User: The target is a chalcone isomerase domain-containing protein from an unclassified Azospirillum.

Target sequence: MRWALGALLLVSALCSASPLPAAEPQSAALPSAAPPPLALAGCAARRFLLFPVYDLHLYLPQRPASEAVAFDPGTPKAMELTVTYPGNIPGRMPGSWRTRFEERRLPPALIADLDRLYQNLKGGDVLAIEYRPGRGSVVRLNTVTQTVNPGPALIEALLDIWMGPRALNPEIRAQLLSGHC

Starting nanobody, numbered sequentially: DVQLVESGGGSVQAGGSLRLSCAASGKTSSIRVMGWFRQAPGKEREGVAAGITDGGATYYADSVKGRFTVSLDNAENTVYLQMNSLKPEDTALYYCAAVVFTGLLFLLGPADAYWGQGTQVTVSS

Predicted structure:
Amino acid sequence: MRWALGALLLVSALCSASPLPAAEPQSAALPSAAPPPLALAGCAARRFLLFPVYDLHLYLPQRPASEAVAFDPGTPKAMELTVTYPGNIPGRMPGSWRTRFEERRLPPALIADLDRLYQNLKGGDVLAIEYRPGRGSVVRLNTVTQTVNPGPALIEALLDIWMGPRALNPEIRAQLLSGHC
Amino acid sequence: DVQLVESGGGSVQAGGSLRLSCAASGKTSSIRVMGWFRQAPGKEREGVAAGITDGGATYYADSVKGRFTVSLDNAENTVYLQMNSLKPEDTALYYCAAVVFTGLLFLLGPADAYWGQGTQVTVSS
């Protein structure tokens, strides 16, 4: 059973129309591809009104890391989000995320699949996106992976959420480049 | 959409106790977190305690752990703050907050919460 993504059923539907499963990894599953090593650039924790929301890890090819390197489309990079909120996560993907995806011209079908993935997140889930120049992006929910191919647009949109000029919390930007957790 | 009514503030001597309550009304089925903030004169507003409606997890500022207890009555949409062993530094305006997830969990900010008017707590030496 390769890639049959119970939690990523939405992305598995893409595999029915294009090669994209947990059933069998395209181009390489995360860790099976022995990807070029990425170093931890930094970690941030998002809390709101004392309660935890999520943790972020940013990975880049080397330390010390810079914002310019992080946003360079020639740089391989990964972002890992762990849901730390202990309750159910109701609702839809934030409109500001959708706007950033649309601005970067992600395919509407991919945006819809990301919204469905968002709606199925729960406490303890780990969502990771790894981008490699020339290979596209690998999305992982927990242990299940799927390759999507919007070039750097997906990872750049995600970086913009937390590190871009419209980021809500500049402290998160600093923490993601701090070199440590 | 959500209205918050606070009560229980007042003056006490150090070492005393107070119990704050905050009742929510309106579209309360969407409330996911209820909690308490405080603001002392000349200080920034700080979180005191919060409770998750689903599953009952609670969180406290380090300065109040062991002395304050937050509890929720989900049937009455009410959050309580039991404050024991009160100190003069606990003197502040205490605000109730209720967080509603309208699909914006990862971008939560002040606009995702409803706030009470505040109730004054004064602790004298």

Expert: All structures here, and all verdicts on whether binding rises, falls or holds, are computed rather than measured.

User: Rate V to I at position 33 with L to N at position 107: helps, hurts, or neutral?

Expert: Predicted neutral, so the starting design stays. In CDR1, I33 meets target F51 as valine did. In CDR3, L107 rests on target P94 and L168, while asparagine only grazes that area, suggesting this hydrophobic contact is dispensable.

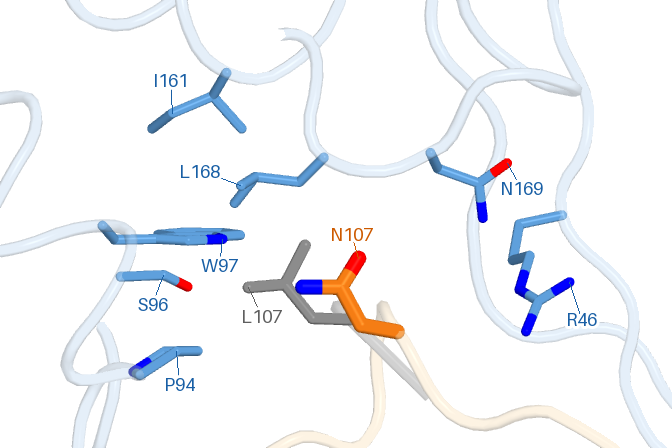
L to N at position 107 near target P94 and L168, with the old side chain gray, the new orange and the target blue. Dashes in these pictures mark polar contacts in a single prediction; some don't hold up in repeat predictions, and the text doesn't count them.

User: Would a mutant with R to F at position 32 and L to D at position 107 bind better or worse?

Expert: Better, by prediction, and it becomes the best design so far. In CDR1, R32 only brushes target Y85 and P90, whereas phenylalanine lies against F51 and Y85. D107 keeps target P94 but loses L168. Aromatic packing may explain the gain, though neither substitution is isolated.

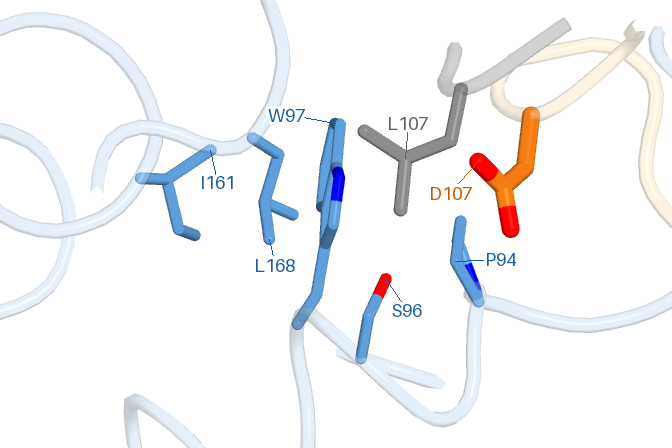
L to D at position 107, near target P94 and S96.

User: Are V to I at position 33 and I to V at position 52 likely to make it stickier?

Expert: No, likely less sticky, so neither is kept. I33 still meets target F51, but the shorter CDR2 valine trades target Y85 and P86 for F51. Binder F32 and L108 also lose F51, so the cost may be shared.

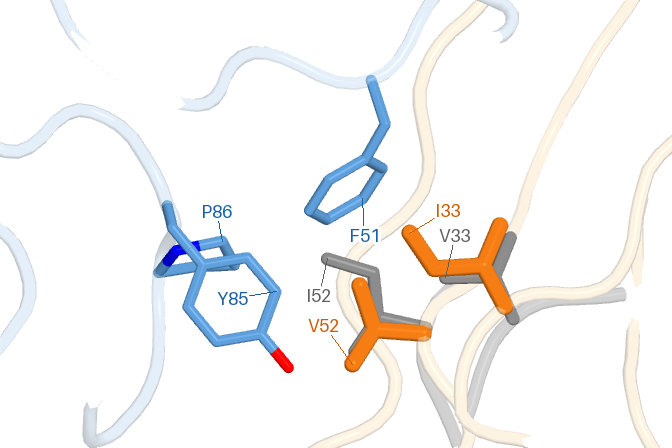
I to V at position 52 and V to I at position 33, beside target F51, Y85 and P86.

User: Rate T to E at position 102 with G to S at position 109.

Expert: Predicted neutral, and not kept. In CDR3, neither residue at 102 holds a steady contact, and serine at 109 skims target F48 just as glycine does.

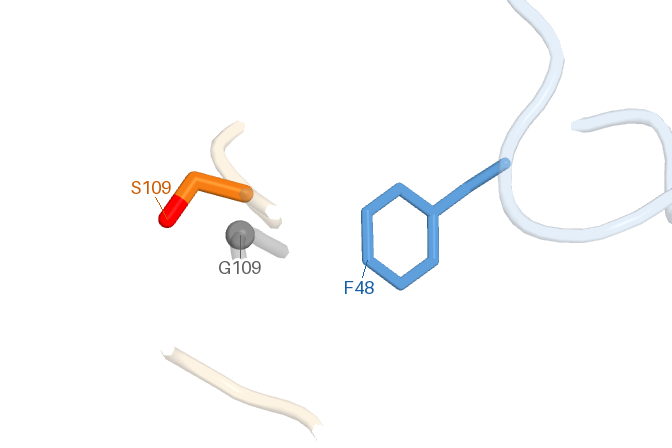
G to S at position 109, near target F48.

User: Better or worse with A to V at position 50, Y to I at position 59 and G to Y at position 109?

Expert: Neither; predicted binding is about the same, so none carries forward. In CDR2, V50 retains target L50, while I59 keeps target P52 but loses tyrosine's contacts with L50 and F51. Binder Y109 only grazes the target.

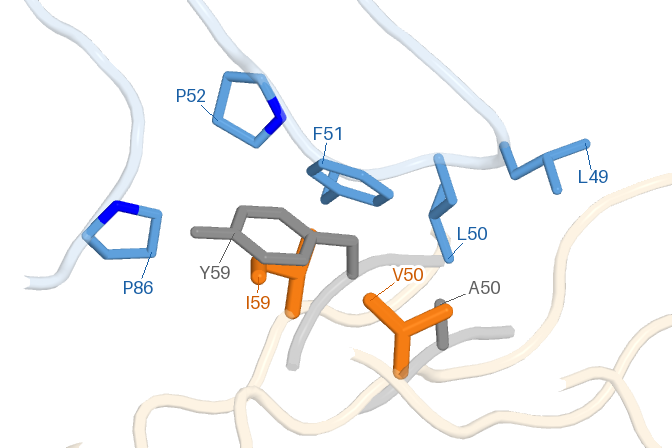
Y to I at position 59 and A to V at position 50, beside target L50, F51 and P52.

User: Is it stickier with G to M at position 103, F to Y at position 106 and G to H at position 109?

Expert: No, likely less sticky, and the mutant is dropped. In CDR3, F106 fills a pocket of target V53, Y54, L81, I89, W97 and Y118. Tyrosine leaves it for P94, perhaps because its hydroxyl is hard to bury there. M103 replaces a backbone hydrogen bond to target R92 with packing, which may also matter, while H109 makes little contact.

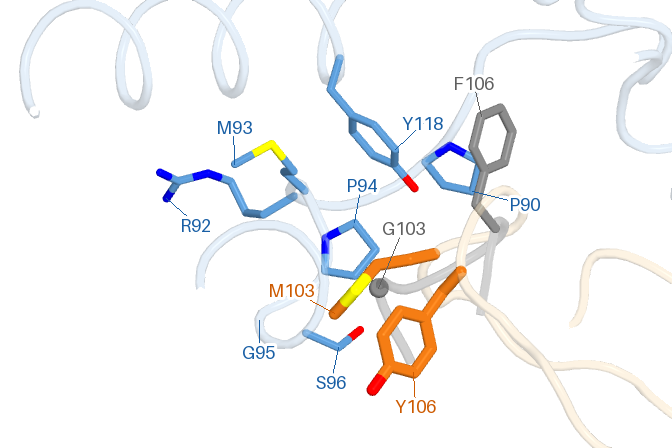
F to Y at position 106 and G to M at position 103, near target R92 and P94.

User: Rate L to G at position 104 with A to V at position 113.

Expert: Predicted to help, making this the best design so far. G104 gives up leucine's contact with target P94, while V113, late in CDR3, settles against target F48, which alanine misses. Binder L105 gains a backbone hydrogen bond to target Y118. Glycine's flexibility or valine's added bulk could be responsible.

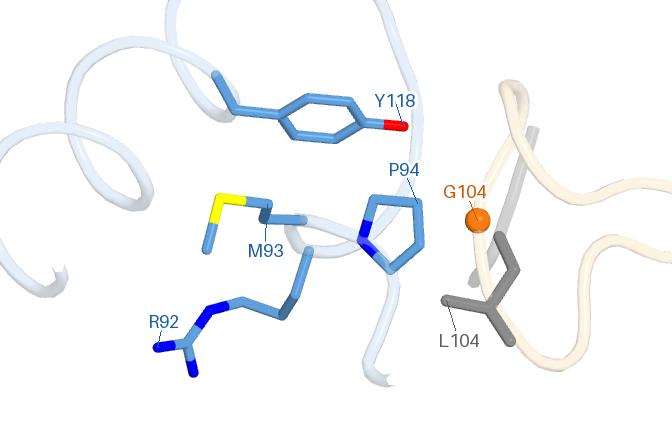
L to G at position 104, near target R92, P94 and Y118.

User: Does F to N at position 106 bind better or worse than the best design so far?

Expert: Worse; predicted binding drops, so phenylalanine stays. Asparagine hydrogen-bonds to target Y54 and W162 but loses V53, L81, Y118 and L121. This lone substitution suggests that polar bonds cannot repay the lost hydrophobic burial.

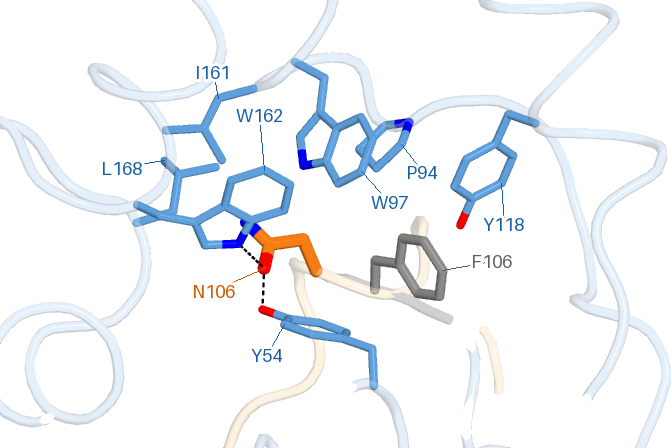
F to N at position 106, among target Y54, W97 and W162.

User: Are F to W at position 101 and L to N at position 108 likely to add stickiness?

Expert: No, likely far less sticky, and both are discarded. In CDR3, W101 keeps target P90 and adds G91. L108 sits against target F48 and F51, its backbone hydrogen-bonded to R46; asparagine loses all of that, bonding to Y54 and lying against L168 and N169. That displacement is a plausible cause, though tryptophan may contribute.

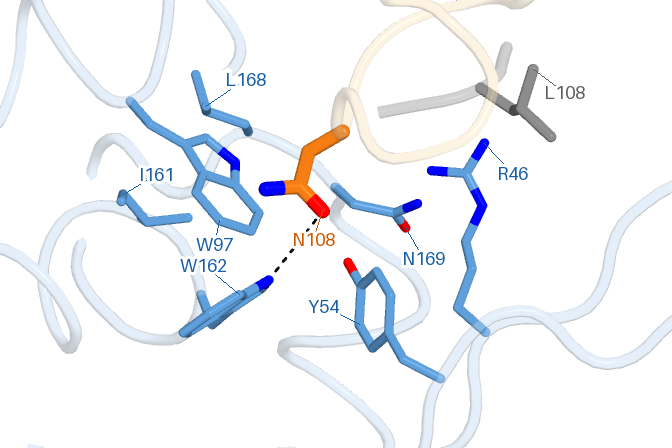
L to N at position 108 near target R46, Y54 and L168, with the old binder laid onto the new pose.

User: Rate I to V at position 52 with F to R at position 106.

Expert: Predicted to hurt badly, so neither is kept. V52 loses target F51. R106 keeps target Y54 and W97 but leaves the rest of the pocket for W162 and L168. A charge probably suits this hydrophobic site poorly.

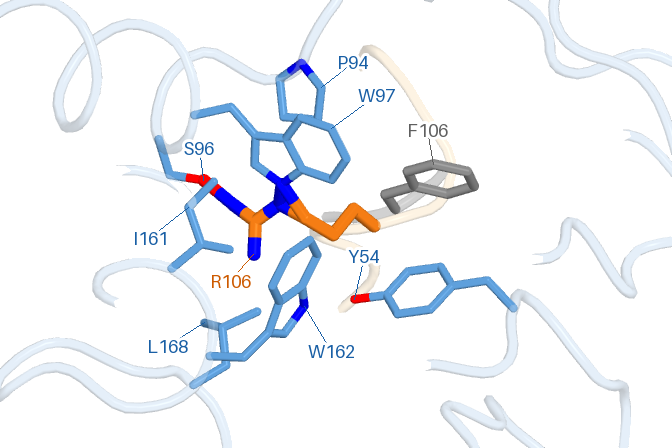
F to R at position 106, among target Y54, W97, W162 and L168.

User: Better or worse with G to T at position 55?

Expert: Neither, by prediction, so glycine stays. This CDR2 position goes from no steady contact to brushing target P86 and G87, apparently too lightly to matter.

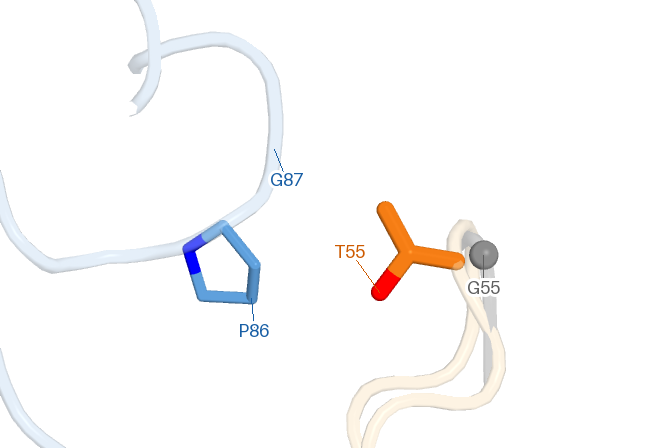
G to T at position 55, near target P86 and G87.

User: Is it stickier with Y to R at position 59, F to K at position 101 and G to N at position 109?

Expert: No, likely less sticky, and none is kept. R59 loses target P52, K101 still meets P90, and N109 stays peripheral. Binder L108 also slips off target F51. The contacts single out no culprit.

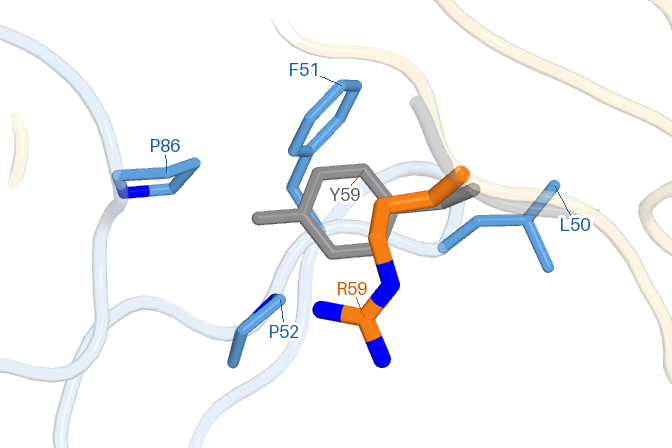
Y to R at position 59, beside target L50, F51 and P52.

User: Rate Y to Q at position 59 with F to M at position 106.

Expert: Predicted to hurt, so the mutant is set aside. Q59 loses target P52. M106 stays in the pocket but exchanges target V53, L81 and L121 for V83 and I89. A flexible chain may fill it less well than a ring, although glutamine could share the blame.

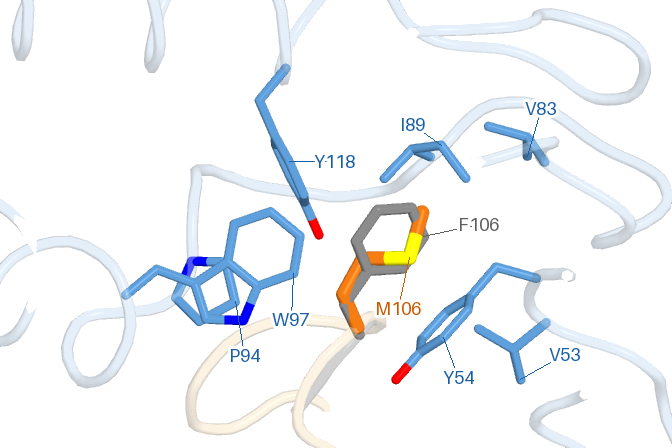
F to M at position 106, among target Y54, V83, I89 and W97.

User: Does V to D at position 100 bind better or worse?

Expert: Better; predicted binding improves, giving a new best design so far. Neither residue at this CDR3 position steadily touches the target. Neighboring binder F101 gains target F51, but the contacts do not really explain the result.

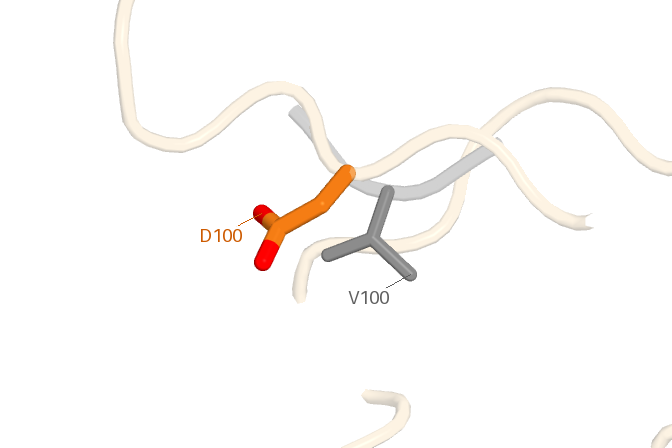
V to D at position 100, with no target residue close enough to draw.

User: Is it stickier with A to V at position 57, F to S at position 101 and G to T at position 109?

Expert: Yes, likely stickier, and all three carry forward. V57 in CDR2 keeps target P86, and T109 only skims F48. S101 retains target P90 but releases F51 and Y85, which binder F32 picks up. The smaller serine may make room for that ring, though its effect is not isolated.

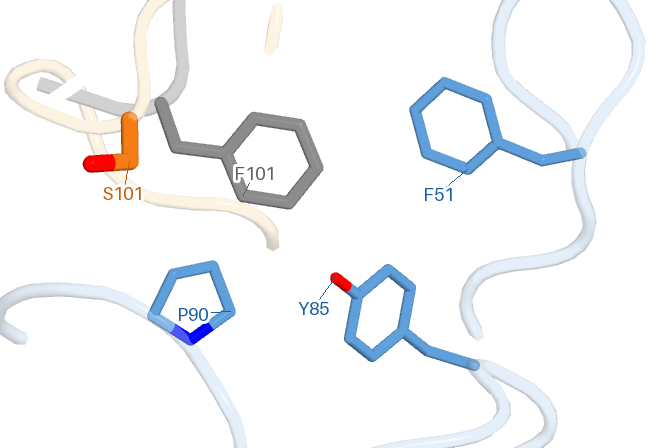
F to S at position 101, near target F51, Y85 and P90.

User: Rate V to Y at position 57, L to G at position 105 and D to L at position 107.

Expert: Predicted to hurt badly, so none is kept. Y57 still meets target P86. Glycine loses L105's packing against target V53, Y85, I89 and P90 and its backbone bond to Y118. L107 reaches target W97 and I161 but loses P94 and aspartate's hydrogen bond to S96. Earlier designs tolerate leucine at 107, so I suspect the gap at 105.

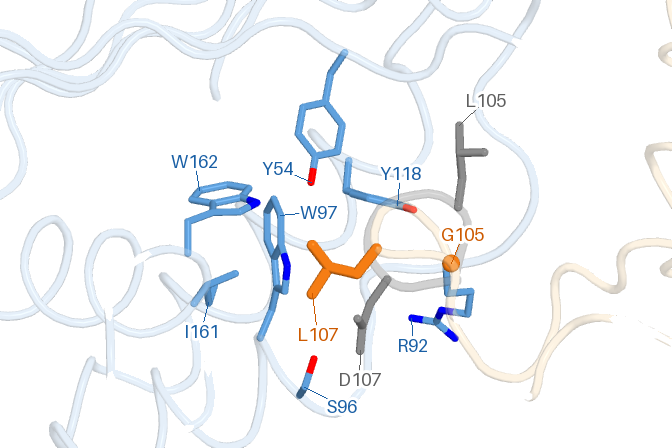
D to L at position 107 and L to G at position 105, near target S96, W97 and Y118.

User: Better or worse with F to M at position 32 and Y to L at position 59?

Expert: Far worse, by prediction, and both are dropped. M32 meets the same target F51, Y85 and P90 as phenylalanine, while L59 loses L50 and P52. Binder A50 and I52 lose contacts too. Isoleucine at 59 is tolerated in an earlier mutant, so losing tyrosine may not be the whole explanation.

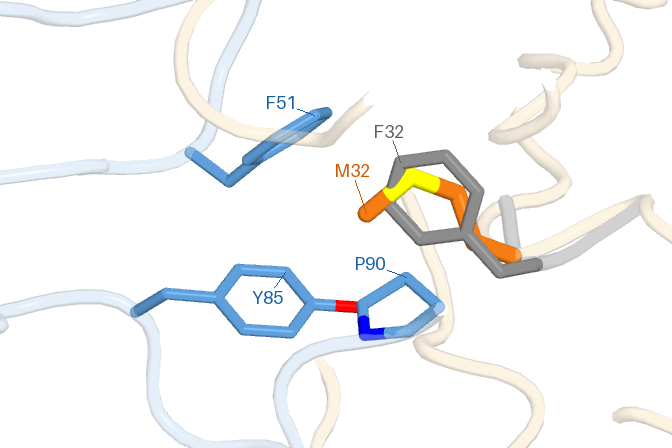
F to M at position 32, beside target F51, Y85 and P90.

User: Are F to W at position 32 and F to M at position 106 likely to make it stickier?

Expert: No, likely far less sticky, so neither is kept. W32 holds only target P90, perhaps being too bulky to fit against F51 and Y85. M106 again misses target V53, L81 and L121, and also loses P94.

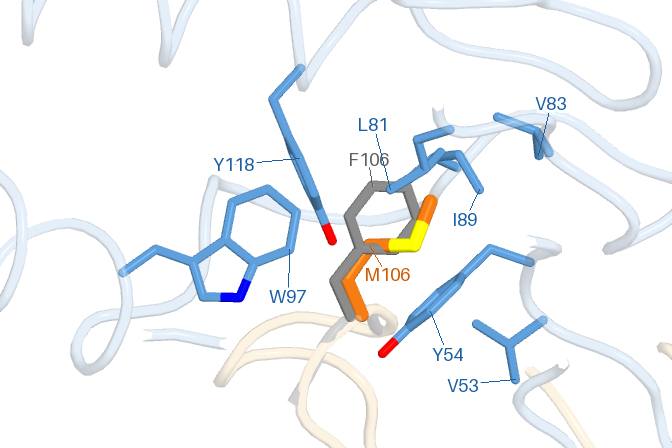
F to M at position 106, among target Y54, V83, W97 and Y118.

User: Which design is best overall?

Expert: The one carrying F32, V57, D100, S101, G104, D107, T109 and V113. It has a confidently modelled interface and is predicted to bind far better than the start.

Final sequence: DVQLVESGGGSVQAGGSLRLSCAASGKTSSIFVMGWFRQAPGKEREGVAAGITDGGVTYYADSVKGRFTVSLDNAENTVYLQMNSLKPEDTALYYCAAVDSTGGLFDLTPADVYWGQGTQVTVSS

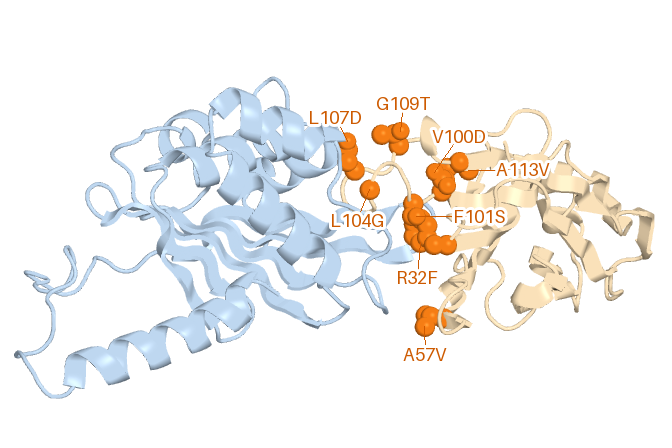
The final complex, with the target pale blue, the binder pale orange and side chains that differ from the start as orange spheres.

User: What does this target want from a binder?

Expert: The predictions favor a largely hydrophobic CDR3 anchor: F106 in the pocket around target Y54, L81, W97 and Y118, L105 against V53, Y85 and I89, and L108 against F48 and F51. Around target F51, they favor phenylalanine at binder position 32, supported by I52 and Y59.

They also favor aspartate at 100 and, in combination with other substitutions, small residues at 101 and 104, valine at 113, and aspartate at 107, near target S96. Binder positions 55, 102 and 109 appear more forgiving.

The predictions argue most clearly against replacing F106, as every alternative tried appears in a mutant with weaker computed binding. Less certainly, since these substitutions come in groups, they disfavor removing the side chain at 105, making 108 polar, shortening I52 or replacing F32.